# Binder contacts on an FkbM methyltransferase domain protein

The target was a methyltransferase FkbM domain-containing protein from Methanomicrobia, and the sequence used may be only one domain of it. The site lay toward its N-terminus, where helices, a short strand and loops present a largely hydrophobic surface with a few charged side chains. None of the binders was made or tested, and all structures and binding effects described here were computed.

Target sequence: MRLFSWVSLQSPIQHKIGLGLKKIIPKNLALPIIEGPCKGKKWIVNSSNLAYFLGCFELDTMNLLKKNLNPSDTFYDIGANVGIYSLLGSQLVGNEGAVVAFEPVPQNVEYLKKHLLLNNSKNVSIINFAVSDQTGQSSFFEHPDNTMGSLSENGQIKVNTITLDEVILRGLAPVPNCIKIDVEGAEYLVLKGASSLISTYHPSLIISLHSDNARDTCKIFLEINGYQFYPIDDKNITETNELFASFGGN

Starting minibinder, 68 residues: SKEEQLQALLPIFQAVFGFLGYPELKNATLEQVSDPDFVERVAKEMSPDDRRFFLDFIETFEDIENAN

The two are predicted to dock like this:
């Protein structure tokens, strides 16, 4: 039995065990992540799903990031949540690189800041905005699992929104070499709001897809902009939930 | 503190490996997880994937013990 299968198959069972353990572990206690690409990084166990602490979360995506981020790169973490990919990116790009984390939910940003401080990460900037196709304000649905929040007309809170084109136009962050997009259903909106950035600078893209519509619209966008893309998981292109995209065919 | 971290890690370890089917580990003590002979004996009974995860857990206990 593979450990990854245990974590994946145990969404309901892992939830029950995690809830029980969270009651007996001090709320703000940090421990080293057990396994995976983030092994040894200090992590507040109660900040999110137990899988983050065990190190079993999204290993294919994390390994892809390790292969494709280089020292001195600029990495954008869209939907940074409590910061697991920002921590990994911070290490991978090194002192001469940069990470820009976008997270709209104040509670998640608080954990993100704590995780950065615990690991002495100094090359991460935080933009407390949801990334979308317009700059302004929108409603956001906050989920009890803080990894599943999304922009929604029926959301409980208001969040500031920004386009990535506006980020570049206003000089709020360096131009990215790689962008990871993990937003629940707004994937195409992120791409649409980054049209100039993408057509001008051609960053590599890692896109988590949360619907058939998002998969279809993102694929069309990528094709029009000259990107090649392939699934990160072992699924075919019509079923995959995660894409890697690069410009120019090689 | 070091002791607080170890006391928090232990029940996580017990729950995970108890669920994975290692009943001896459901009640493992801090003394047992720091005993190389216990660790080696238990690891021999594990599948390769479980053994790798188990040894990573054990290493984490050791890293906490050895932190300044």
């Amino acid at each position: 039995m593979r450990l990854f299968s245990w974590v994946s198959l145990q969404s309901p069972i892992q939830h029950k065990i995690g809830l029980g353990l969270k009651k007996i572990i001090p709320k703000n206690l940090a421990l080293p992540i057990i396994e995976g690409p983030c092994k040894g990084k200090k992590w507040i166990v109660n900040s999110s799903n137990l899988a983050y602490f065990l190190g079993c979360f999204e290993l294919d995506t994390m390994n892809l990031l390790k292969k494709n981020l280089n020292p001195s790169d600029t990495f954008y973490d869209i939907g940074a949540n409590v910061g697991i990919y920002s921590l990994l990116g911070s290490q991978l790009v090194g002192n001469e690189g940069a990470v820009v984390a976008f997270e709209p939910v104040p509670q998640n940003v608080e954990y993100l800041k704590k995780h950065l401080l615990l690991n002495n990460s100094k090359n991460v900037s935080i933009i407390n905005f949801a990334v979308s196709d317009q700059t302004g304000q929108s409603s956001f649905f906050e989920h009890p699992d803080n990894t599943m929040g999304s922009l929604s007309e029926n959301g409980q809170i208001k969040v500031n929104t920004i386009t990535l084109d506006e980020v570049i136009l206003r000089g709020l962050a360096p131009v990215p070499n790689c962008i990871k997009i993990d937003v629940e259903g707004a994937e195409y909106l992120v791409l649409k709001g980054a049209s100039s950035l993408i057509s001008t600078y051609h960053p590599s893209l890692i896109i988590s897809l949360h619907s058939d519509n998002a998969r279809d619209t993102c694929k069309i966008f990528l094709e029009i902009n000259g990107y090649q893309f392939y699934p990160i998981d072992d699924k075919n292109i019509t079923e995959t939930n995660e894409l890697f995209a690069s410009f120019g065919g090689n | 503190s070091k002791e607080e971290q170890l006391q928090a890690l232990l029940p996580i370890f017990q729950a995970v490996f108890g669920f994975l089917g290692y009943p001896e580990l459901k009640n493992a003590t801090l003394e047992q997880v720091s005993d190389p002979d216990f660790v080696e004996r238990v690891a021999k009974e594990m599948s390769p994937d479980d053994r790798r995860f188990f040894l990573d857990f054990i290493e984490t206990f050791e890293d906490i013990e050895n932190a300044n």

The binder's helix 1 ran along target I13, I17, L21, I24, I25 and L29 to L31. Its helix 5 covered target P32, I34 and L54 and reached the charged residues E35 and K39. In each trial a script made substitutions in the incumbent, the best design up to that point, and the variant was compared with it.

## Helix 5 and the ends of helix 1

Trial 1 combined S47L and T60M. Binder S47 sat in a loop without lasting target contact, while T60 in helix 5 rested against target P32 and I34. Predicted binding was weaker, and the starting design stayed. The variant could not be placed reliably, so its contacts were unknown. Methionine may have been too long for the space that threonine filled, but the exposed leucine could also have contributed.

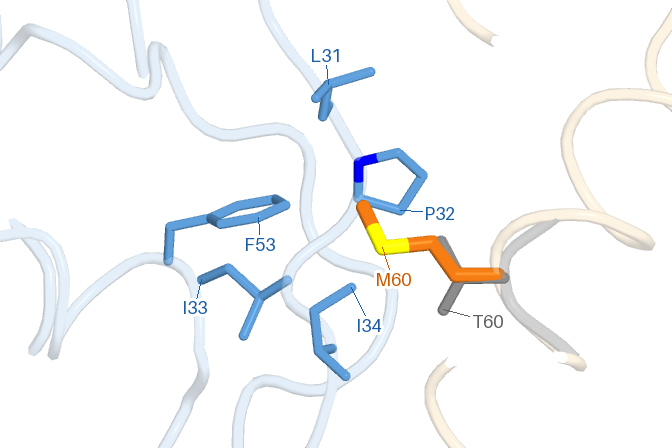
Binder T60M near target P32 and I34, overlaid on the earlier design's pose, with the old side chain in gray, the new one in orange and target residues in blue. These views use one predicted model apiece and draw its polar contacts as dashes; the discussion ignores those that don't recur across predictions.

Trial 2 made E4I and F19T, both in helix 1. Binder E4 had lain against target L29, and F19 against target I13 and I17. Predicted affinity was much higher, and the variant became the incumbent. I4 and T19 kept the same partners, although the threonine's contact appeared only marginal in subsequent comparisons. Isoleucine plausibly suited a leucine neighbor better than a charged glutamate did, but this trial alone could not divide the credit.

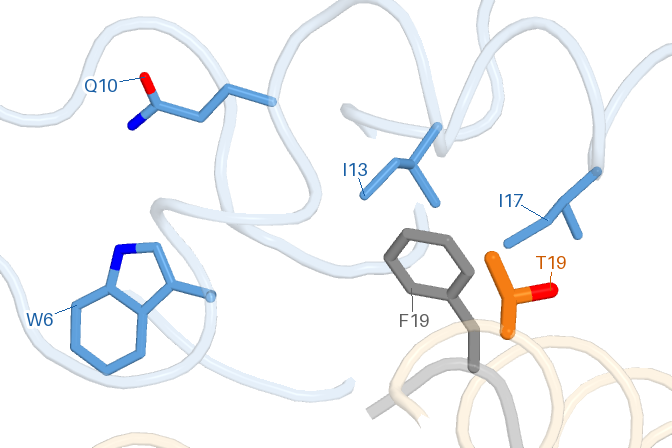
Binder F19T beside target W6, Q10, I13 and I17.

Trial 3 tested D56N in helix 5. The binder's aspartate touched target I34 and E35 and formed a salt bridge with target K39, which put its negative charge close to that of E35. The substitution was predicted to be helpful and was carried forward. N56 lay against I34 and K39 and hydrogen-bonded to both E35 and K39. An amide can donate a hydrogen bond to glutamate and accept one from lysine, so relief of the repulsion probably outweighed the lost salt bridge.

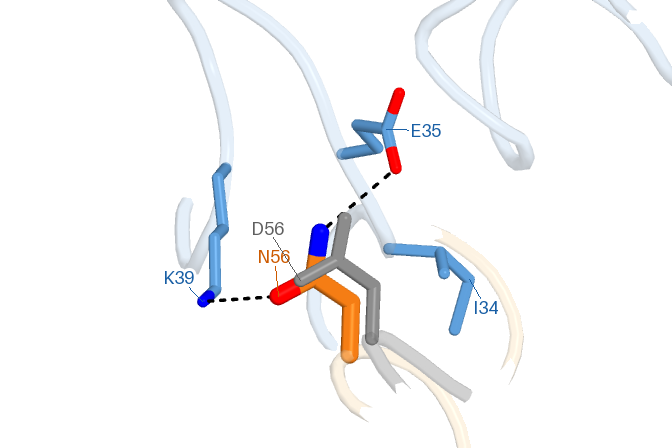
Binder D56N with target I34, E35 and K39.

## The aromatic side chains and their surroundings

Trial 4 brought together Q5E, T19F and F53L. Binder Q5 touched target L31 and hydrogen-bonded to the backbone of target A30, T19 grazed target I13 and I17, and binder F53 met target I34, E35 and L54. The set was predicted to be harmless but offered no gain, so the incumbent stayed. E5 kept L31 without the hydrogen bond, F19 reached target Q14 and I17, and L53 met target W6 and E35. Binder A15 also gained target L21, while N56 shifted its packing from K39 toward E35. These gains and losses may have balanced, or each may have mattered little.

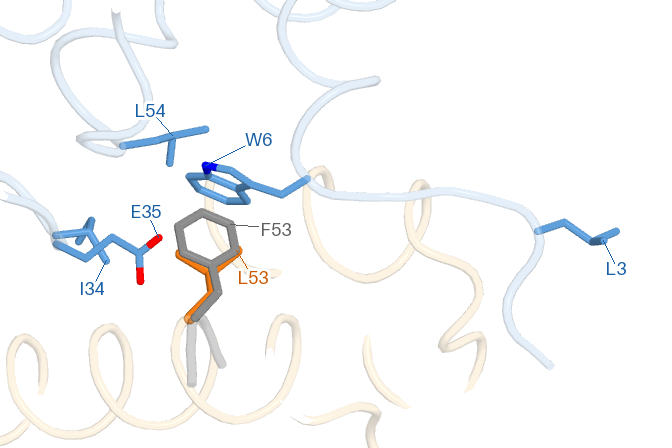
Binder F53L among target W6, I34, E35 and L54.

Trial 5 paired F53A with F57P. Both binder phenylalanines lay on target I34 and L54, and F53 also touched E35. The calculation strongly disfavored the pair, and it was dropped. No dependable binding geometry emerged. Removing both rings probably emptied the hydrophobic center of this contact, and proline, which lacks a backbone amide hydrogen, may also have disrupted helix 5.

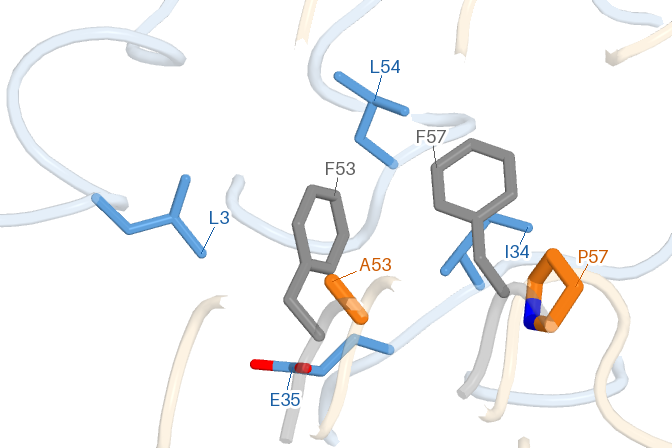
Binder F53A and F57P near target I34, E35 and L54, overlaid on the earlier design's pose.

Trial 6 made Q5Y, F53V and F57I, replacing the binder glutamine at target A30 and L31 and the same two rings over I34 and L54. Predicted binding was far weaker, and the incumbent stood. Again the binder's position was uncertain. Valine and isoleucine are hydrophobic, but they are smaller than phenylalanine and branch near the backbone, so they may have failed to reach across the patch. The tyrosine's effect could not be separated from theirs.

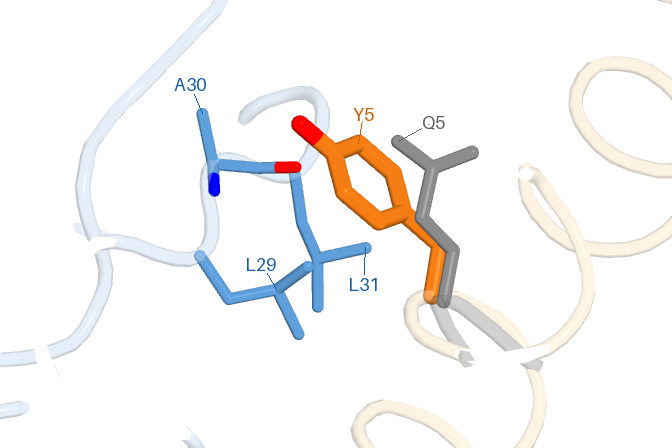
Binder Q5Y near target L29, A30 and L31, overlaid on the earlier design's pose.

Trial 7 tested T19F alone, where the binder's threonine only brushed target I13 and I17. Predicted affinity was essentially unchanged, and T19 stayed. The restored ring lay against target L9, I13 and I17, and binder F53 gained a backbone hydrogen bond with target E35, yet these additions brought no evident benefit. Because reversing F19T made so little difference, E4I was the likely source of the gain in trial 2.

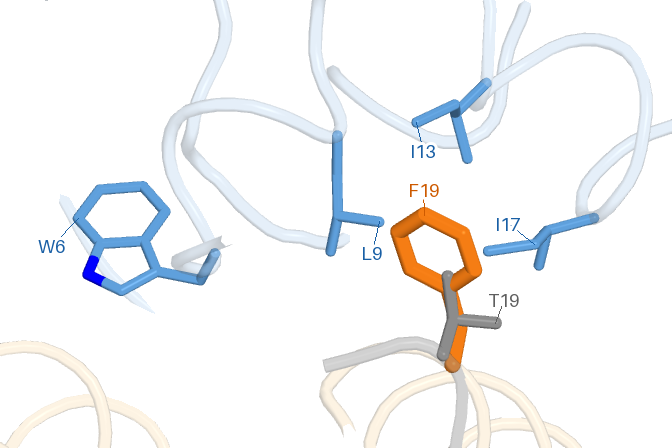
Binder T19F with target W6, L9, I13 and I17.

## The loop and the margins of the site

Trial 8 introduced S47K in the binder loop, where serine had no persistent target partner. The calculation was indifferent, and the lysine was not adopted. It found no steady partner either, which suggested that this position lay outside the interface.

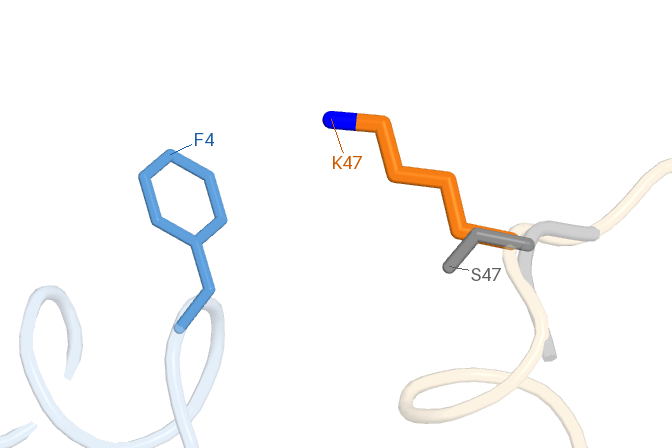
Binder S47K with target F4.

Trial 9 combined I4L, A8R and E59W. Binder I4 rested on target L29, A8 lightly touched target I25 and L29, and E59 formed a salt bridge with target K39. The combination was predicted to be very harmful and was discarded. R8 reached target P26 and L29, but neither L4 nor W59 held a contact. Binder A15 gained target L21, while P11 lost target I24 and N56 lost its packing against K39. Arginine may have crowded helix 1, although the lost L29 contact at position 4 and the broken salt bridge were also credible causes.

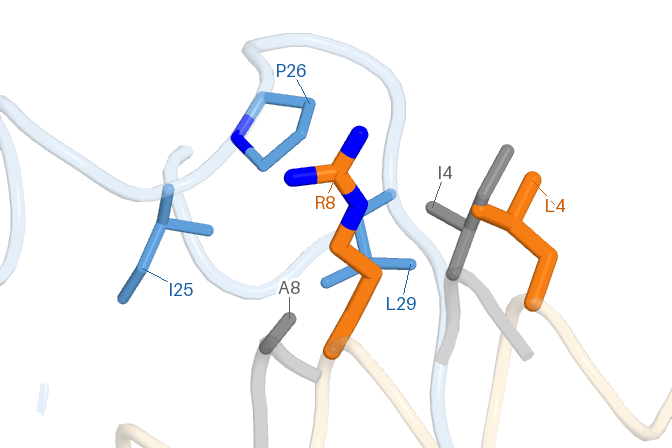
Binder A8R and I4L beside target I25, P26 and L29.

Trial 10 made A8H and D49G. Binder A8 skimmed target I25 and L29, and D49 in helix 5 skimmed target L3. Predicted affinity was much lower, so the incumbent was retained. H8 lay against target I25, P26 and L29, and G49 had no steady partner. The added contacts did not explain the decline. A bulky polar group may have fitted this hydrophobic corner poorly, or glycine may have destabilized helix 5.

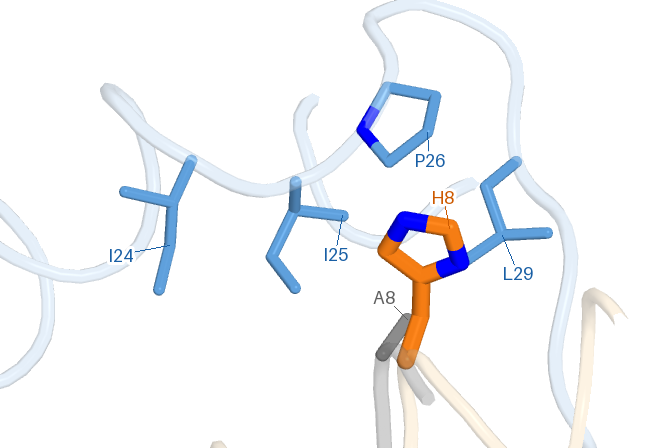
Binder A8H with target I24, I25, P26 and L29.

## The patch around target I34 and L54

Trial 11 tested F57M alone, removing a binder ring that spanned target I34 and L54. Predicted binding was far weaker, and F57 stayed. Methionine kept I34 but lost L54, while binder N56 lost its packing against K39 and I64 lost target P32. The broad, rigid ring apparently helped seat much of helix 5 in a way that a flexible hydrophobic chain could not.

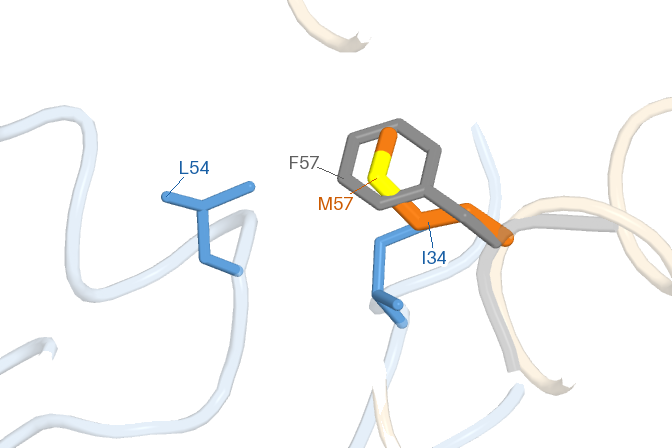
Binder F57M with target I34 and L54.

Trial 12 paired L9M with N56M. Binder L9 touched target L31 and target F53, and N56 lay by target I34 while hydrogen-bonding to E35 and K39. The calculation disfavored the variant, which was set aside. M9 kept L31 but traded target F53 for I34, and M56 touched only E35. The lost hydrogen bonds offered a likely explanation, though the altered packing at position 9 may have shared responsibility.

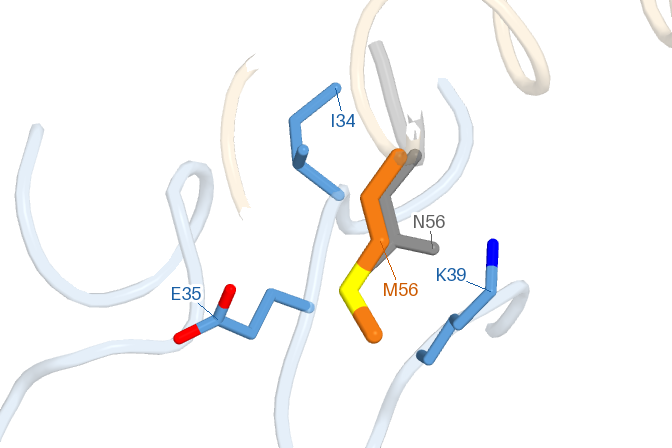
Binder N56M with target I34, E35 and K39.

Trial 13 isolated F53L, replacing the binder ring that met target I34, E35 and L54. The substitution was predicted to be harmless, with no advantage that would displace the incumbent. L53 retained only E35, and binder N56 gained packing against that residue. Together with trial 4, this suggested that position 53 did not need a ring, at least while F57 still covered the patch.

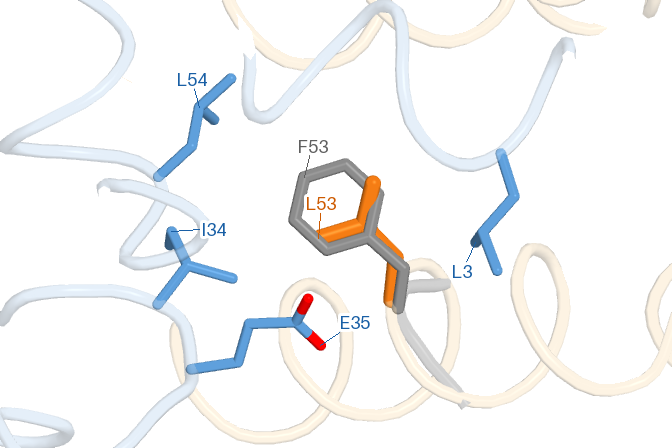
Binder F53L with target L3, I34, E35 and L54.

Trial 14 made F57K and I64Q. Binder F57 had covered target I34 and L54, and I64 had rested on target P32. Predicted affinity was far lower, and neither substitution was kept. The calculation found no trustworthy placement for this binder. Charged and polar groups probably suited these nonpolar surfaces poorly, and trial 11 suggested that losing F57 could have been enough.

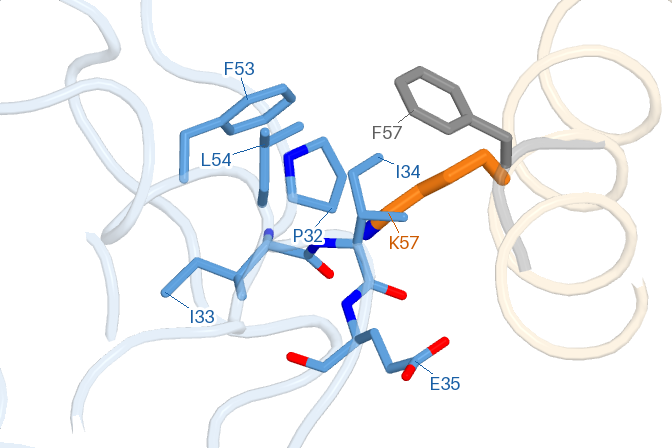
Binder F57K near target P32, I34 and L54, overlaid on the earlier design's pose.

## The contact face of helix 1

Trial 15 combined L9A, V16I and L20G. Binder L9 touched target L31 and F53, V16 touched target W6 and L54, and L20 touched target L3 and W6. The calculation strongly disfavored the set, leaving the incumbent in place. A9 only grazed L31, I16 kept L54 but lost W6, and G20 scarcely reached target R2 and L3. Binder F17 and D50 gained target L3, but F57 lost L54. Shortening two leucines probably removed support from the hydrophobic face, and glycine may have loosened the helix.

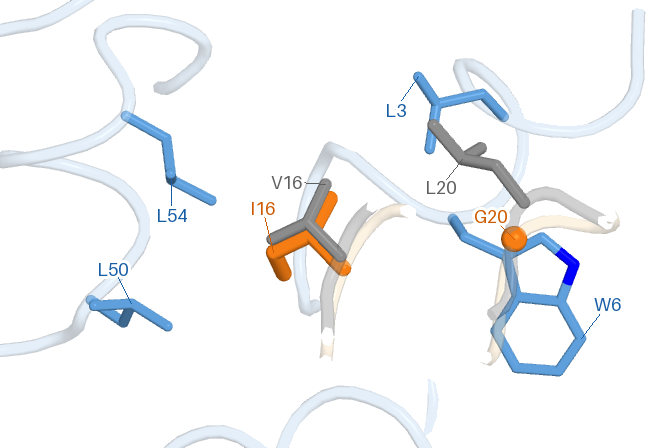
Binder V16I and L20G with target L3, W6, L50 and L54.

Trial 16 made Q5E, P11F and T19F. Binder Q5 contacted target L31 and the A30 backbone, P11 lay on target I24, and T19 lightly met target I13 and I17. Predicted binding was stronger, and the variant became the incumbent. E5 kept L31 without the A30 hydrogen bond, F11 lay on I24, and F19 rested on I13 and I17. Binder I12 also gained target V45. The other two substitutions had brought no net gain in trial 4, which pointed toward P11F, though it was never tested alone. Phenylalanine may have covered I24 better than proline or allowed a more regular helix.

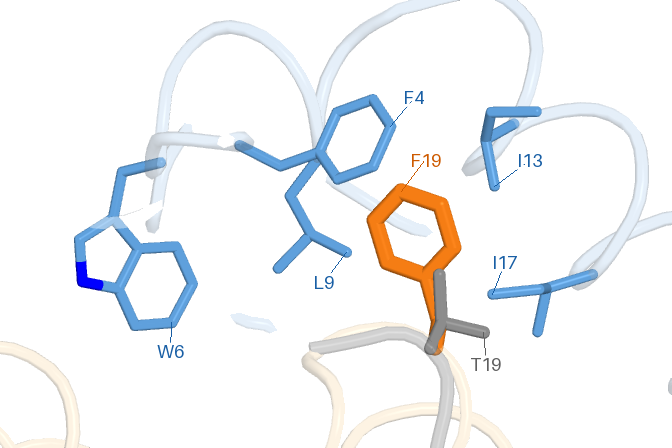
Binder T19F with target W6, L9, I13 and I17.

## The resulting interface

The trial 16 variant was the best design overall, with a confidently modelled interface and much higher predicted affinity than the start. It carried E4I, Q5E, P11F and D56N, and position 19 had returned to phenylalanine.

Final sequence: SKEIELQALLFIFQAVFGFLGYPELKNATLEQVSDPDFVERVAKEMSPDDRRFFLNFIETFEDIENAN

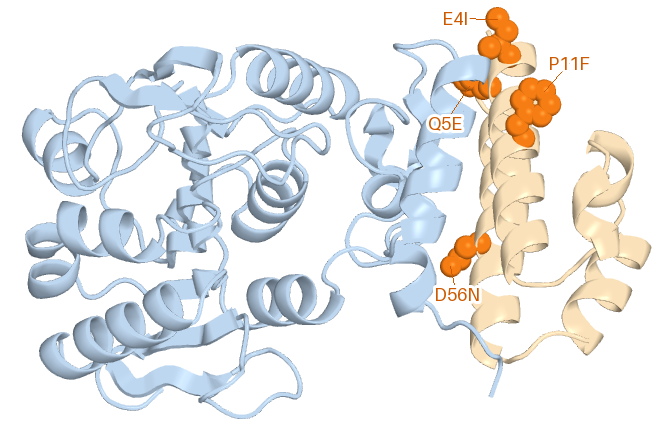
The whole final complex, with the target in pale blue, the binder in pale orange and side chains that differ from the start as orange spheres.

The predictions favored hydrophobic coverage from two binder helices. The clearest preference was for F57 over target I34 and L54, whereas binder position 53 accepted phenylalanine or leucine. The favored designs also kept binder T60 and I64 on target P32. Beside target E35 and K39, neutral, hydrogen-bonding N56 was preferred to aspartate. Binder R52, E59 and D50 formed modelled salt bridges with target E35, K39 and R2, respectively, though their separate contributions were untested.

On helix 1, the predictions favored designs with binder L9, I12 and V16 against the surface formed by target L21, L31, V45, F53 and L54. Isoleucine at binder position 4 and phenylalanine at 11 were the likely beneficial choices, although the I4 contact with target L29 was not evident in the final model. Position 19 tolerated threonine or phenylalanine, and position 47 serine or lysine. The calculation argued most directly against replacing F57. With less certainty, because the substitutions came in groups, it also discouraged bulky polar residues at position 8, shortening L9 and L20, methionine at 56 or 60, and introducing glycine or proline into the contact helices.